The target was OB1136, a UPF0342 family protein from Oceanobacillus iheyensis, with this sequence: MANTLDVANNLEQALRESDEFKSLKEAYEAVMGEPTAKQMFENFRDTQLSLQEKQMQGIEITEEEVEKARQVVETVQQHEGISKLMEEEQRLNNLINEISQIITKPLEDLYGTAEQN

The site lay almost entirely on helices, where hydrophobic side chains were interspersed with glutamines, asparagines and charged residues.

The binder was a nanobody (VHH) that began as: EVQLLESGGGEVQPGGSLRLSCAASGFTISIVTMSWYRQAPGKQREWVSTINILGITSYAESVKGRFTISRDNAKNTLYLQMSSLRAEDTAVYYCATFPGGIFGGIYYFLPEYWGQGTLVTVKP

The predicted pose of the binder on its target:
Amino acid sequence: MANTLDVANNLEQALRESDEFKSLKEAYEAVMGEPTAKQMFENFRDTQLSLQEKQMQGIEITEEEVEKARQVVETVQQHEGISKLMEEEQRLNNLINEISQIITKPLEDLYGTAEQN
Amino acid sequence: EVQLLESGGGEVQPGGSLRLSCAASGFTISIVTMSWYRQAPGKQREWVSTINILGITSYAESVKGRFTISRDNAKNTLYLQMSSLRAEDTAVYYCATFPGGIFGGIYYFLPEYWGQGTLVTVKP
Repeated sequence: MANTLDVANNLEQALRESDEFKSLKEAYEAVMGEPTAKQMFENFRDTQLSLQEKQMQGIEITEEEVEKARQVVETVQQHEGISKLMEEEQRLNNLINEISQIITKPLEDLYGTAEQN
Repeated sequence: EVQLLESGGGEVQPGGSLRLSCAASGFTISIVTMSWYRQAPGKQREWVSTINILGITSYAESVKGRFTISRDNAKNTLYLQMSSLRAEDTAVYYCATFPGGIFGGIYYFLPEYWGQGTLVTVKP
């Protein structure tokens, strides 16, 4: 009786109905529905993804690149809609992390937890 | 090479305060999401607080109003200011970083890099 996937589907539905997801969806639609906000958010996203890719590849990020990214962050911080979206993304991500810890508990029990990474 | 080094732990009386530090090297904390986790003896590691690249903070319900996450980008250092400490706050505290999914995306991963931890003991 392998009802693990049935339980996972119930969890997916619970996530869709959660306050965290509903708030995120509302904030996302508000940003994506306003052309200026959408462009600002996408520029911010592209900038950060580019720098993360360099970090993951071990490519050094220059002070100039950090300063440029900081300026982009300052620009989006002034936008209430984008700031709200980032807040809601963080709330949902925290919930996903909690769920992930529950799901991985059997593996942590088997392999230990303090040296996992 | 990515390294995270926590410090500032110690023994404290209930109601007391501590400030934890996490010195980062090998990456720039201002362009990633940083978090604090803790693990009490015999318990699973639990999320405590997160600060994203916009400086937006979030907290586990158990620590809201008592703990404050912050960072000093010039020192590449993450902080956790803890106040009104309770016996249940006794744990090894870890700082951690996430490798991706900062914008428009949802992280599905546990943090990729962790520090060695710093012990906080709140005497009963």

All structures and changes in binding were computed, and none was measured. Residues are numbered sequentially along each chain, not by an antibody scheme. Each round mutated the current lead, the best design up to that point. The starting design had no reliably modelled pose, so its contacts were unknown.

Round 1 combined S30->D + F103->L, in the binding loops CDR1 and CDR3. The variant was predicted to associate with the target about as readily as the starting design. Its pose was also uncertain, and the effects of the added charge and the lost ring could not be separated.

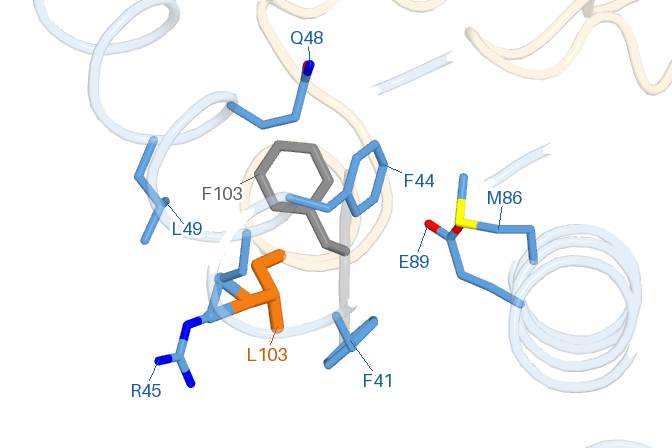
F103->L near target F41, F44, M86 and E89, with the old side chain gray, the new one orange and target residues blue. Here and below, any dashes link polar atoms that lie close in one sampled model; the text goes by what most predictions agree on, which may be fewer bonds.

Round 2 tested F103->I alone, replacing the aromatic ring with a side chain that branches next to the backbone. In the prediction, this probably disfavored complex formation. No dependable pose emerged to explain why.

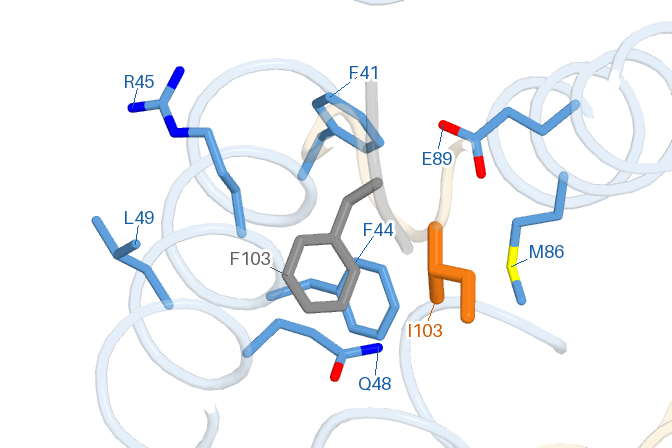
F103->I beside target F41, F44, M86 and E89.

Round 3 introduced G105->I in CDR3, which was computed to be probably detrimental to binding. Contacts remained unknown, although glycine permits backbone turns that isoleucine resists, and the loop may have needed one here.

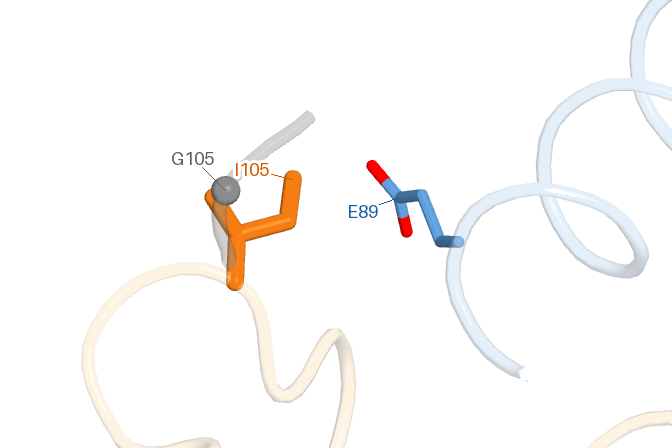
G105->I and target E89.

Round 4 made the same exchange one residue earlier, G104->I. This variant was expected to bind about as readily as the starting design. Its placement was unresolved, but position 104 appeared to tolerate bulk.

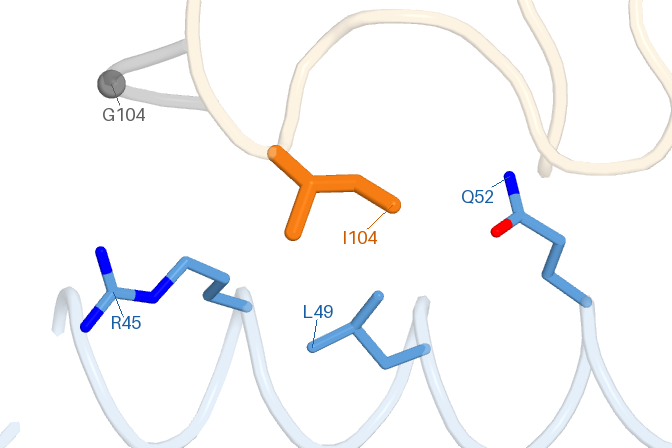
G104->I near target R45, L49 and Q52, with the old binder overlaid on the new pose.

Round 5 lengthened a CDR2 side chain with N52->Q. Relative to the starting design, the mutation was predicted to disfavor the complex. There was no trustworthy pose to inspect, but since both residues carry an amide, its reach may have mattered.

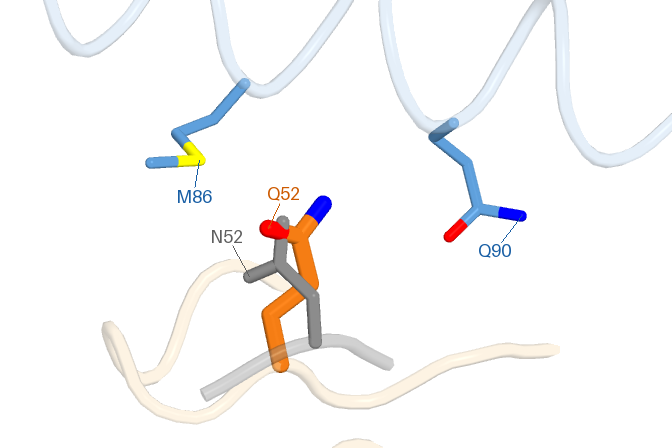
N52->Q beside target M86 and Q90.

Round 6 exchanged one CDR3 ring for a smaller one with Y107->H. The computed effect on binding was neutral. The pose stayed uncertain, and nothing suggested a specific need for tyrosine.

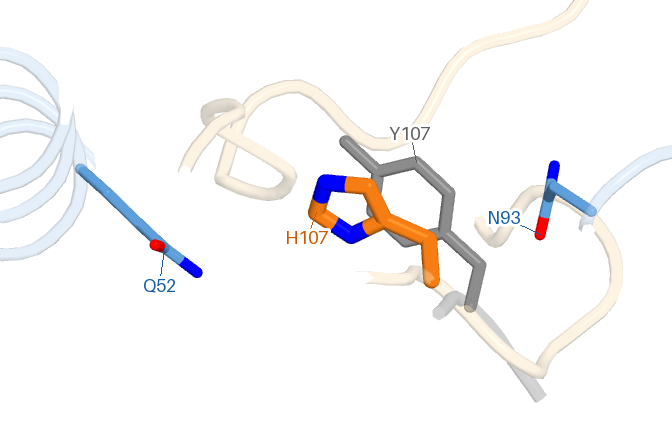
Y107->H with target Q52 and N93.

Round 7 altered consecutive CDR2 residues through N52->A + I53->S + L54->I. The variant was modelled as associating less readily than the starting design, which remained the current lead. Losing the amide, losing hydrophobic bulk or reshaping the leucine could each have contributed, and no reliable contacts distinguished them.

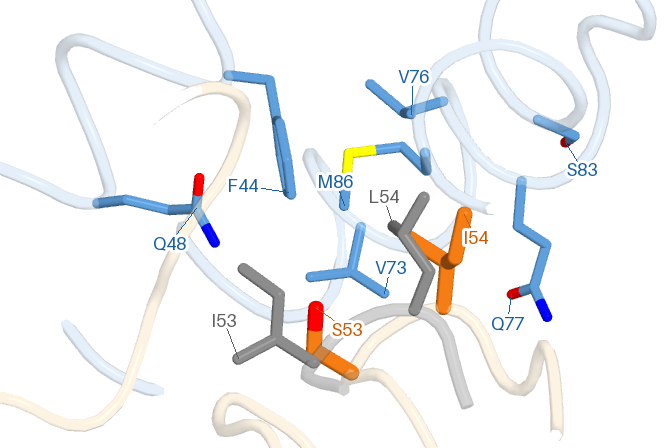
I53->S + L54->I among target F44, Q48, V73, Q77 and M86.

Round 8 paired S30->D + G104->L, in CDR1 and CDR3. The pair was predicted to favor complex formation slightly, and the variant became the current lead. A pose could now be assigned, in which binder D30 formed a salt bridge with target R70 and binder L104 rested against target E89. Either charge pairing or the added packing could have helped.

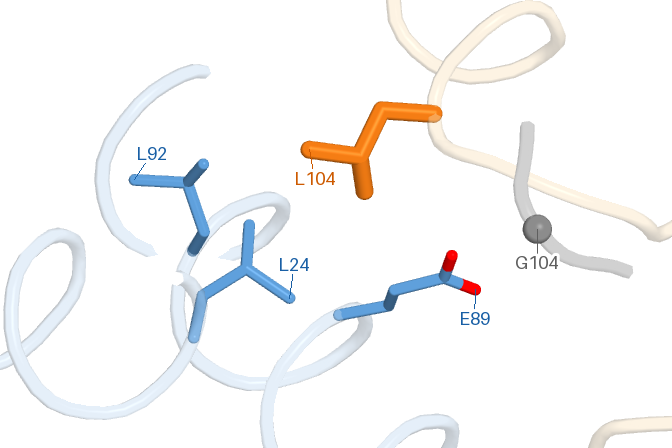
G104->L near target L24, E89 and L92, with the old binder overlaid on the new pose.

Round 9 tested T57->H in CDR2, where threonine only grazed target Q90. The mutation was neutral for predicted binding and was not retained. Histidine made similarly little contact. The pose shifted, and a new hydrogen bond from binder S58 to target N94, among other gains, may have been offset by losses such as the packing of binder L54 against target V73.

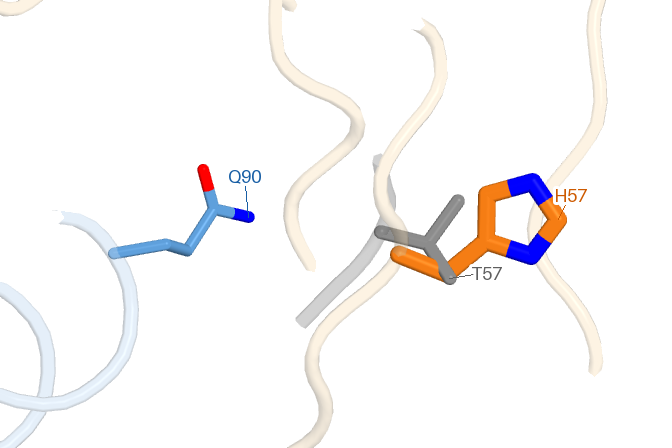
T57->H next to target Q90.

Round 10 applied the reversion D30->S, removing the partner of target R70. The variant was predicted to associate about as readily as the current lead, so D30 stayed. The pose became uncertain again. The salt bridge may therefore have helped define the orientation, while the small gain in round 8 more plausibly came from L104.

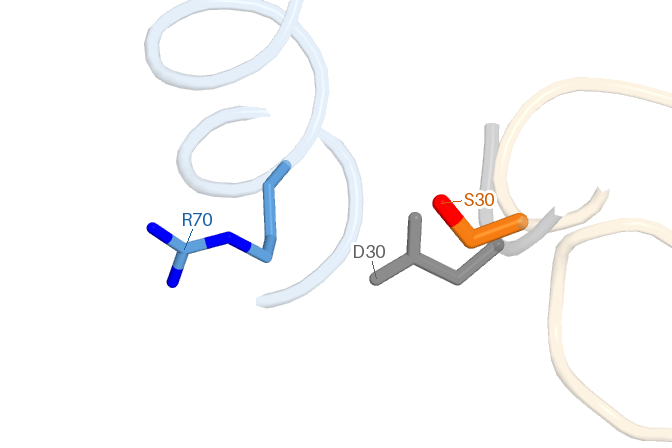
D30->S and target R70.

Round 11 introduced L104->Y at the CDR3 residue lying against target E89. In the model, complex formation seemed unaffected, and leucine was kept. Tyrosine retained that contact and also reached target Y28 and R45, but the binder shifted, and its N52 and S58 lost interactions with target Q90. The larger ring apparently traded one set of contacts for another.

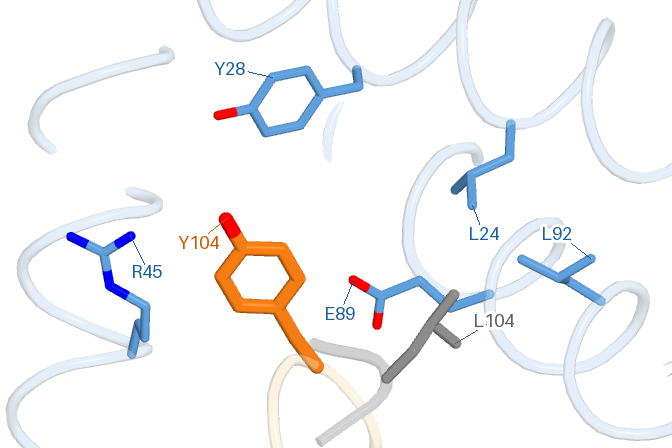
L104->Y among target L24, Y28, R45, E89 and L92.

Round 12 used Y107->G to remove a CDR3 ring that had packed against target N93. This was beneficial for predicted binding and was carried forward. Glycine made no persistent target contact, so its own contacts did not explain the gain. Since histidine had been neutral here earlier, removing the ring altogether may have relieved crowding or let the loop bend more favorably.

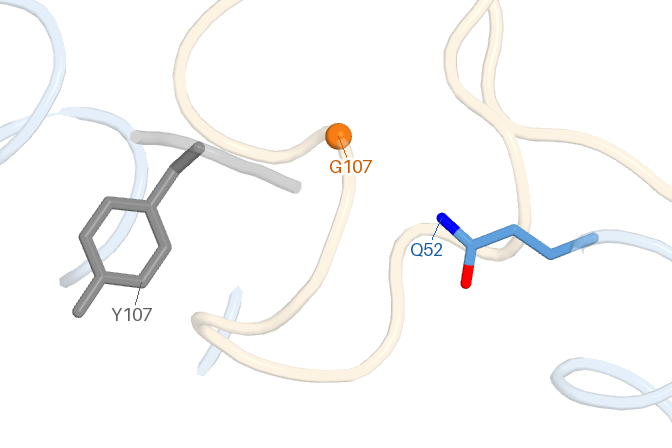
Y107->G near target Q52, with the old binder overlaid on the new pose.

Round 13 changed all three loops with I31->L + I53->V + G100->T. Binder I31 had touched target V66, binder I53 had lain against target F44, Q48 and M86, and binder G100 had skimmed target Q48. The variant was computed to associate more readily and became the current lead. The new leucine reached target L51, V66 and A69, the valine met target F44, Q48 and V73, and the threonine just brushed target Q52. A better hydrophobic fit at 31 or 53 was plausible, although no mutation was isolated.

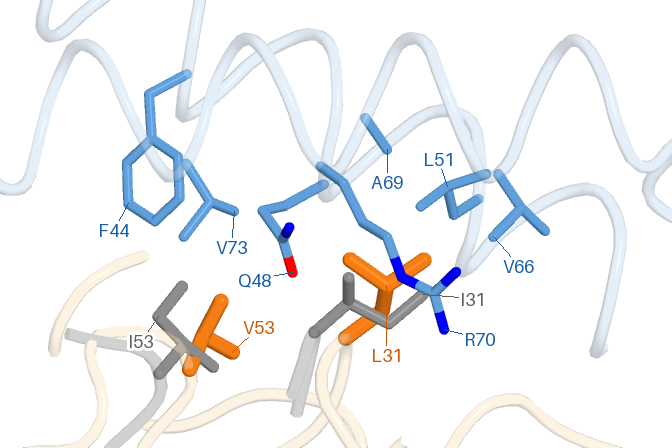
I31->L + I53->V with target F44, Q48, L51, V66, A69 and V73.

Round 14 tested N52->T at the CDR2 asparagine packed against target Q90. Relative to the current lead, it was predicted to disfavor complex formation and was discarded. Threonine scarcely reached that glutamine. The pose moved, bringing binder F27 onto target Q55 but separating binder V53 from target F44 and binder W47 from target N94. Together with round 5, this suggested that both the length and the amide of asparagine suited the position.

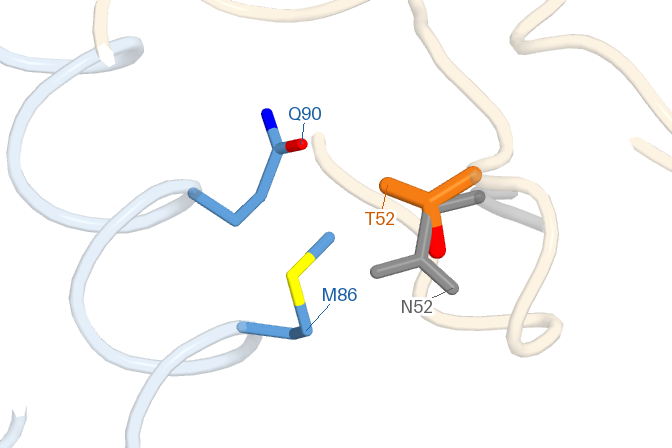
N52->T beside target M86 and Q90.

Round 15 combined N52->S + L54->E. The asparagine had contacted target Q90, while the leucine had nestled among target F44, V76, Q77 and M86, with a backbone hydrogen bond to Q77. The pair was strongly detrimental to predicted binding and was dropped. No reliable pose remained. A carboxylate in a largely hydrophobic patch would probably be costly, but position 52 was already sensitive, so the loss could not be assigned to glutamate alone.

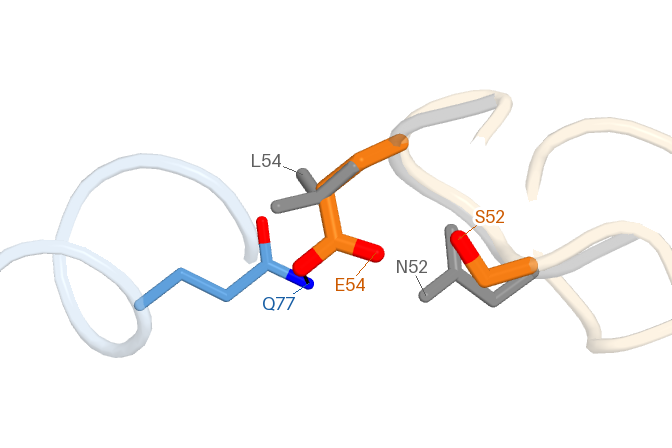
N52->S + L54->E near target Q77, with the old binder overlaid on the new pose.

Round 16 made V53->I + L54->G + T100->N. The valine had touched target F44, Q48 and V73, the leucine had occupied the adjoining patch, and the threonine had grazed target Q52. The variant was expected to associate far less readily than the current lead and was rejected. Isoleucine kept the valine's partners and added a backbone hydrogen bond to target Q77, and asparagine added one to target Q52. Glycine preserved the backbone bond at 54 but none of the packing, and binder L31 lost target L51 and V66. The new hydrogen bonds apparently could not replace the lost hydrophobic contact.

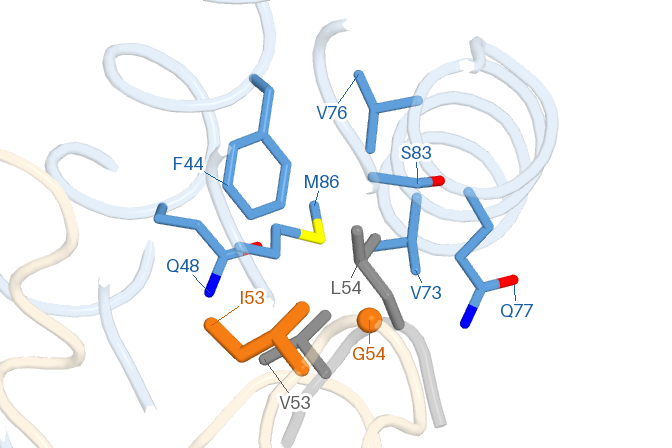
V53->I + L54->G among target F44, V73, V76, Q77 and M86.

Round 17 tested F103->L alone, where the CDR3 ring had lain against target F41, F44, M86 and E89. The mutation slightly favored the modelled complex and was adopted. Leucine packed against target M86 and formed a backbone hydrogen bond with target E89, while binder Q44 and S58 gained hydrogen bonds to target Q101 and N94, respectively. Leucine may have let the backbone settle in a way that the earlier isoleucine did not. Its neutral result alongside S30->D in round 1 suggested that any benefit depended on the surrounding sequence.

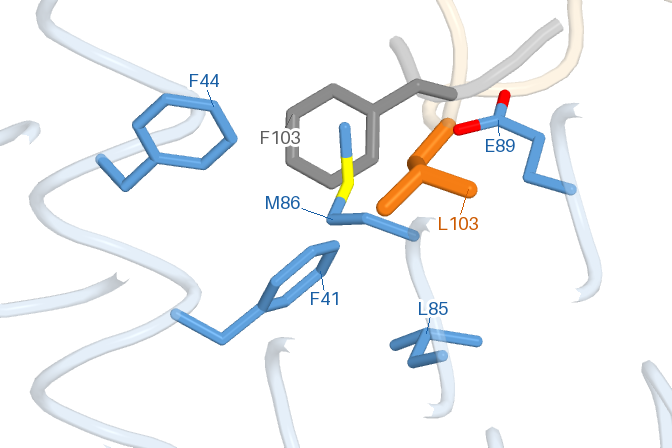
F103->L with target F41, F44, L85, M86 and E89.

Round 18 applied the reversion T100->G to a CDR3 threonine that now rested on target Q48. The predicted effect was neutral, and threonine stayed. Glycine only skimmed target Q52, while binder Q39 gained contact with target T113 and binder I102 lost target E89. The side chain at 100 seemed dispensable, pointing to positions 31 or 53 for the gain in round 13.

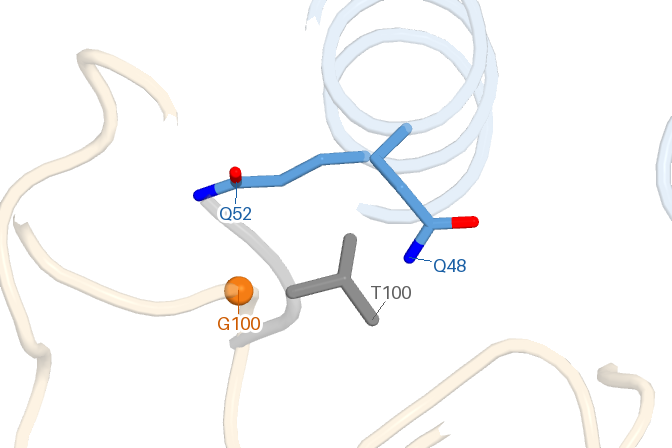
T100->G near target Q48 and Q52.

Round 19 introduced T28->P in CDR1, where threonine had made only marginal contact with target V66 and R70. The variant was predicted to associate more readily and became the current lead. Proline packed against target V66, binder V53 and I102 gained contact with target F44, and binder G101 formed a backbone hydrogen bond to target Q48, although binder L54 lost target F44. The ring may have supplied nonpolar surface while restraining the loop.

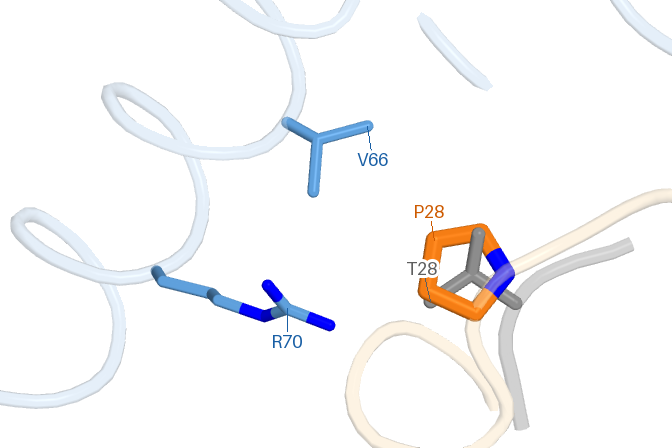
T28->P beside target V66 and R70.

The best design overall carried T28->P + S30->D + I31->L + I53->V + G100->T + F103->L + G104->L + Y107->G. It was predicted to bind far better than the starting design, with moderate confidence in the modelled interface. Its sequence was: EVQLLESGGGEVQPGGSLRLSCAASGFPIDLVTMSWYRQAPGKQREWVSTINVLGITSYAESVKGRFTISRDNAKNTLYLQMSSLRAEDTAVYYCATFPTGILLGIGYFLPEYWGQGTLVTVKP

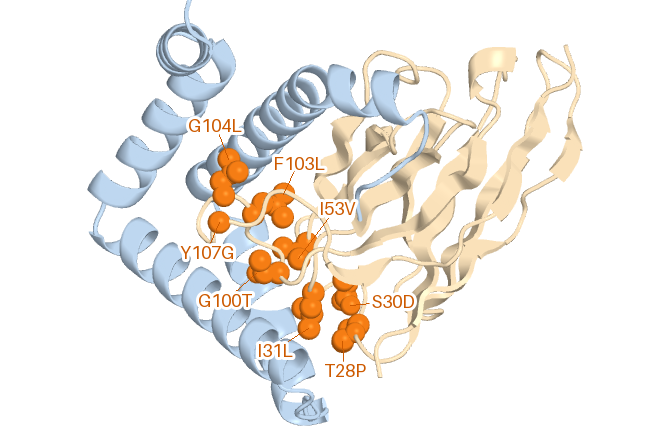
The final complex, with the target pale blue, the binder pale orange and side chains that differ from the start as orange spheres.

Overall, the predictions favored aliphatic side chains fitted against the target helices and supported by polar contacts. In CDR1, they favored proline at 28 against target V66, with leucine at 31 spanning target L51, V66 and A69, although that leucine was never tested alone. Aspartate at 30 paired with target R70 but seemed to matter more for the pose than for predicted affinity. In CDR2, they favored asparagine at 52, hydrogen bonded to target Q90, a small hydrophobic residue at 53 against target F44, and leucine at 54 against target Q77, S83 and M86.

In CDR3, the favored arrangement placed I102 on target F44 and M86, leucines at 103 and 104 along target E89 and N93, and the backbone of 103 to 105 in hydrogen bonds with target E89. Glycine was preferred to a ring at 107, while positions 57 and 100 tolerated the alternatives tried. The predictions argued against replacing binder N52, probably against isoleucine at 103 or 105, and, from combined mutations only, against charging or removing the side chain at 54. Extra contacts alone did not ensure better predicted binding, particularly when others were lost in exchange.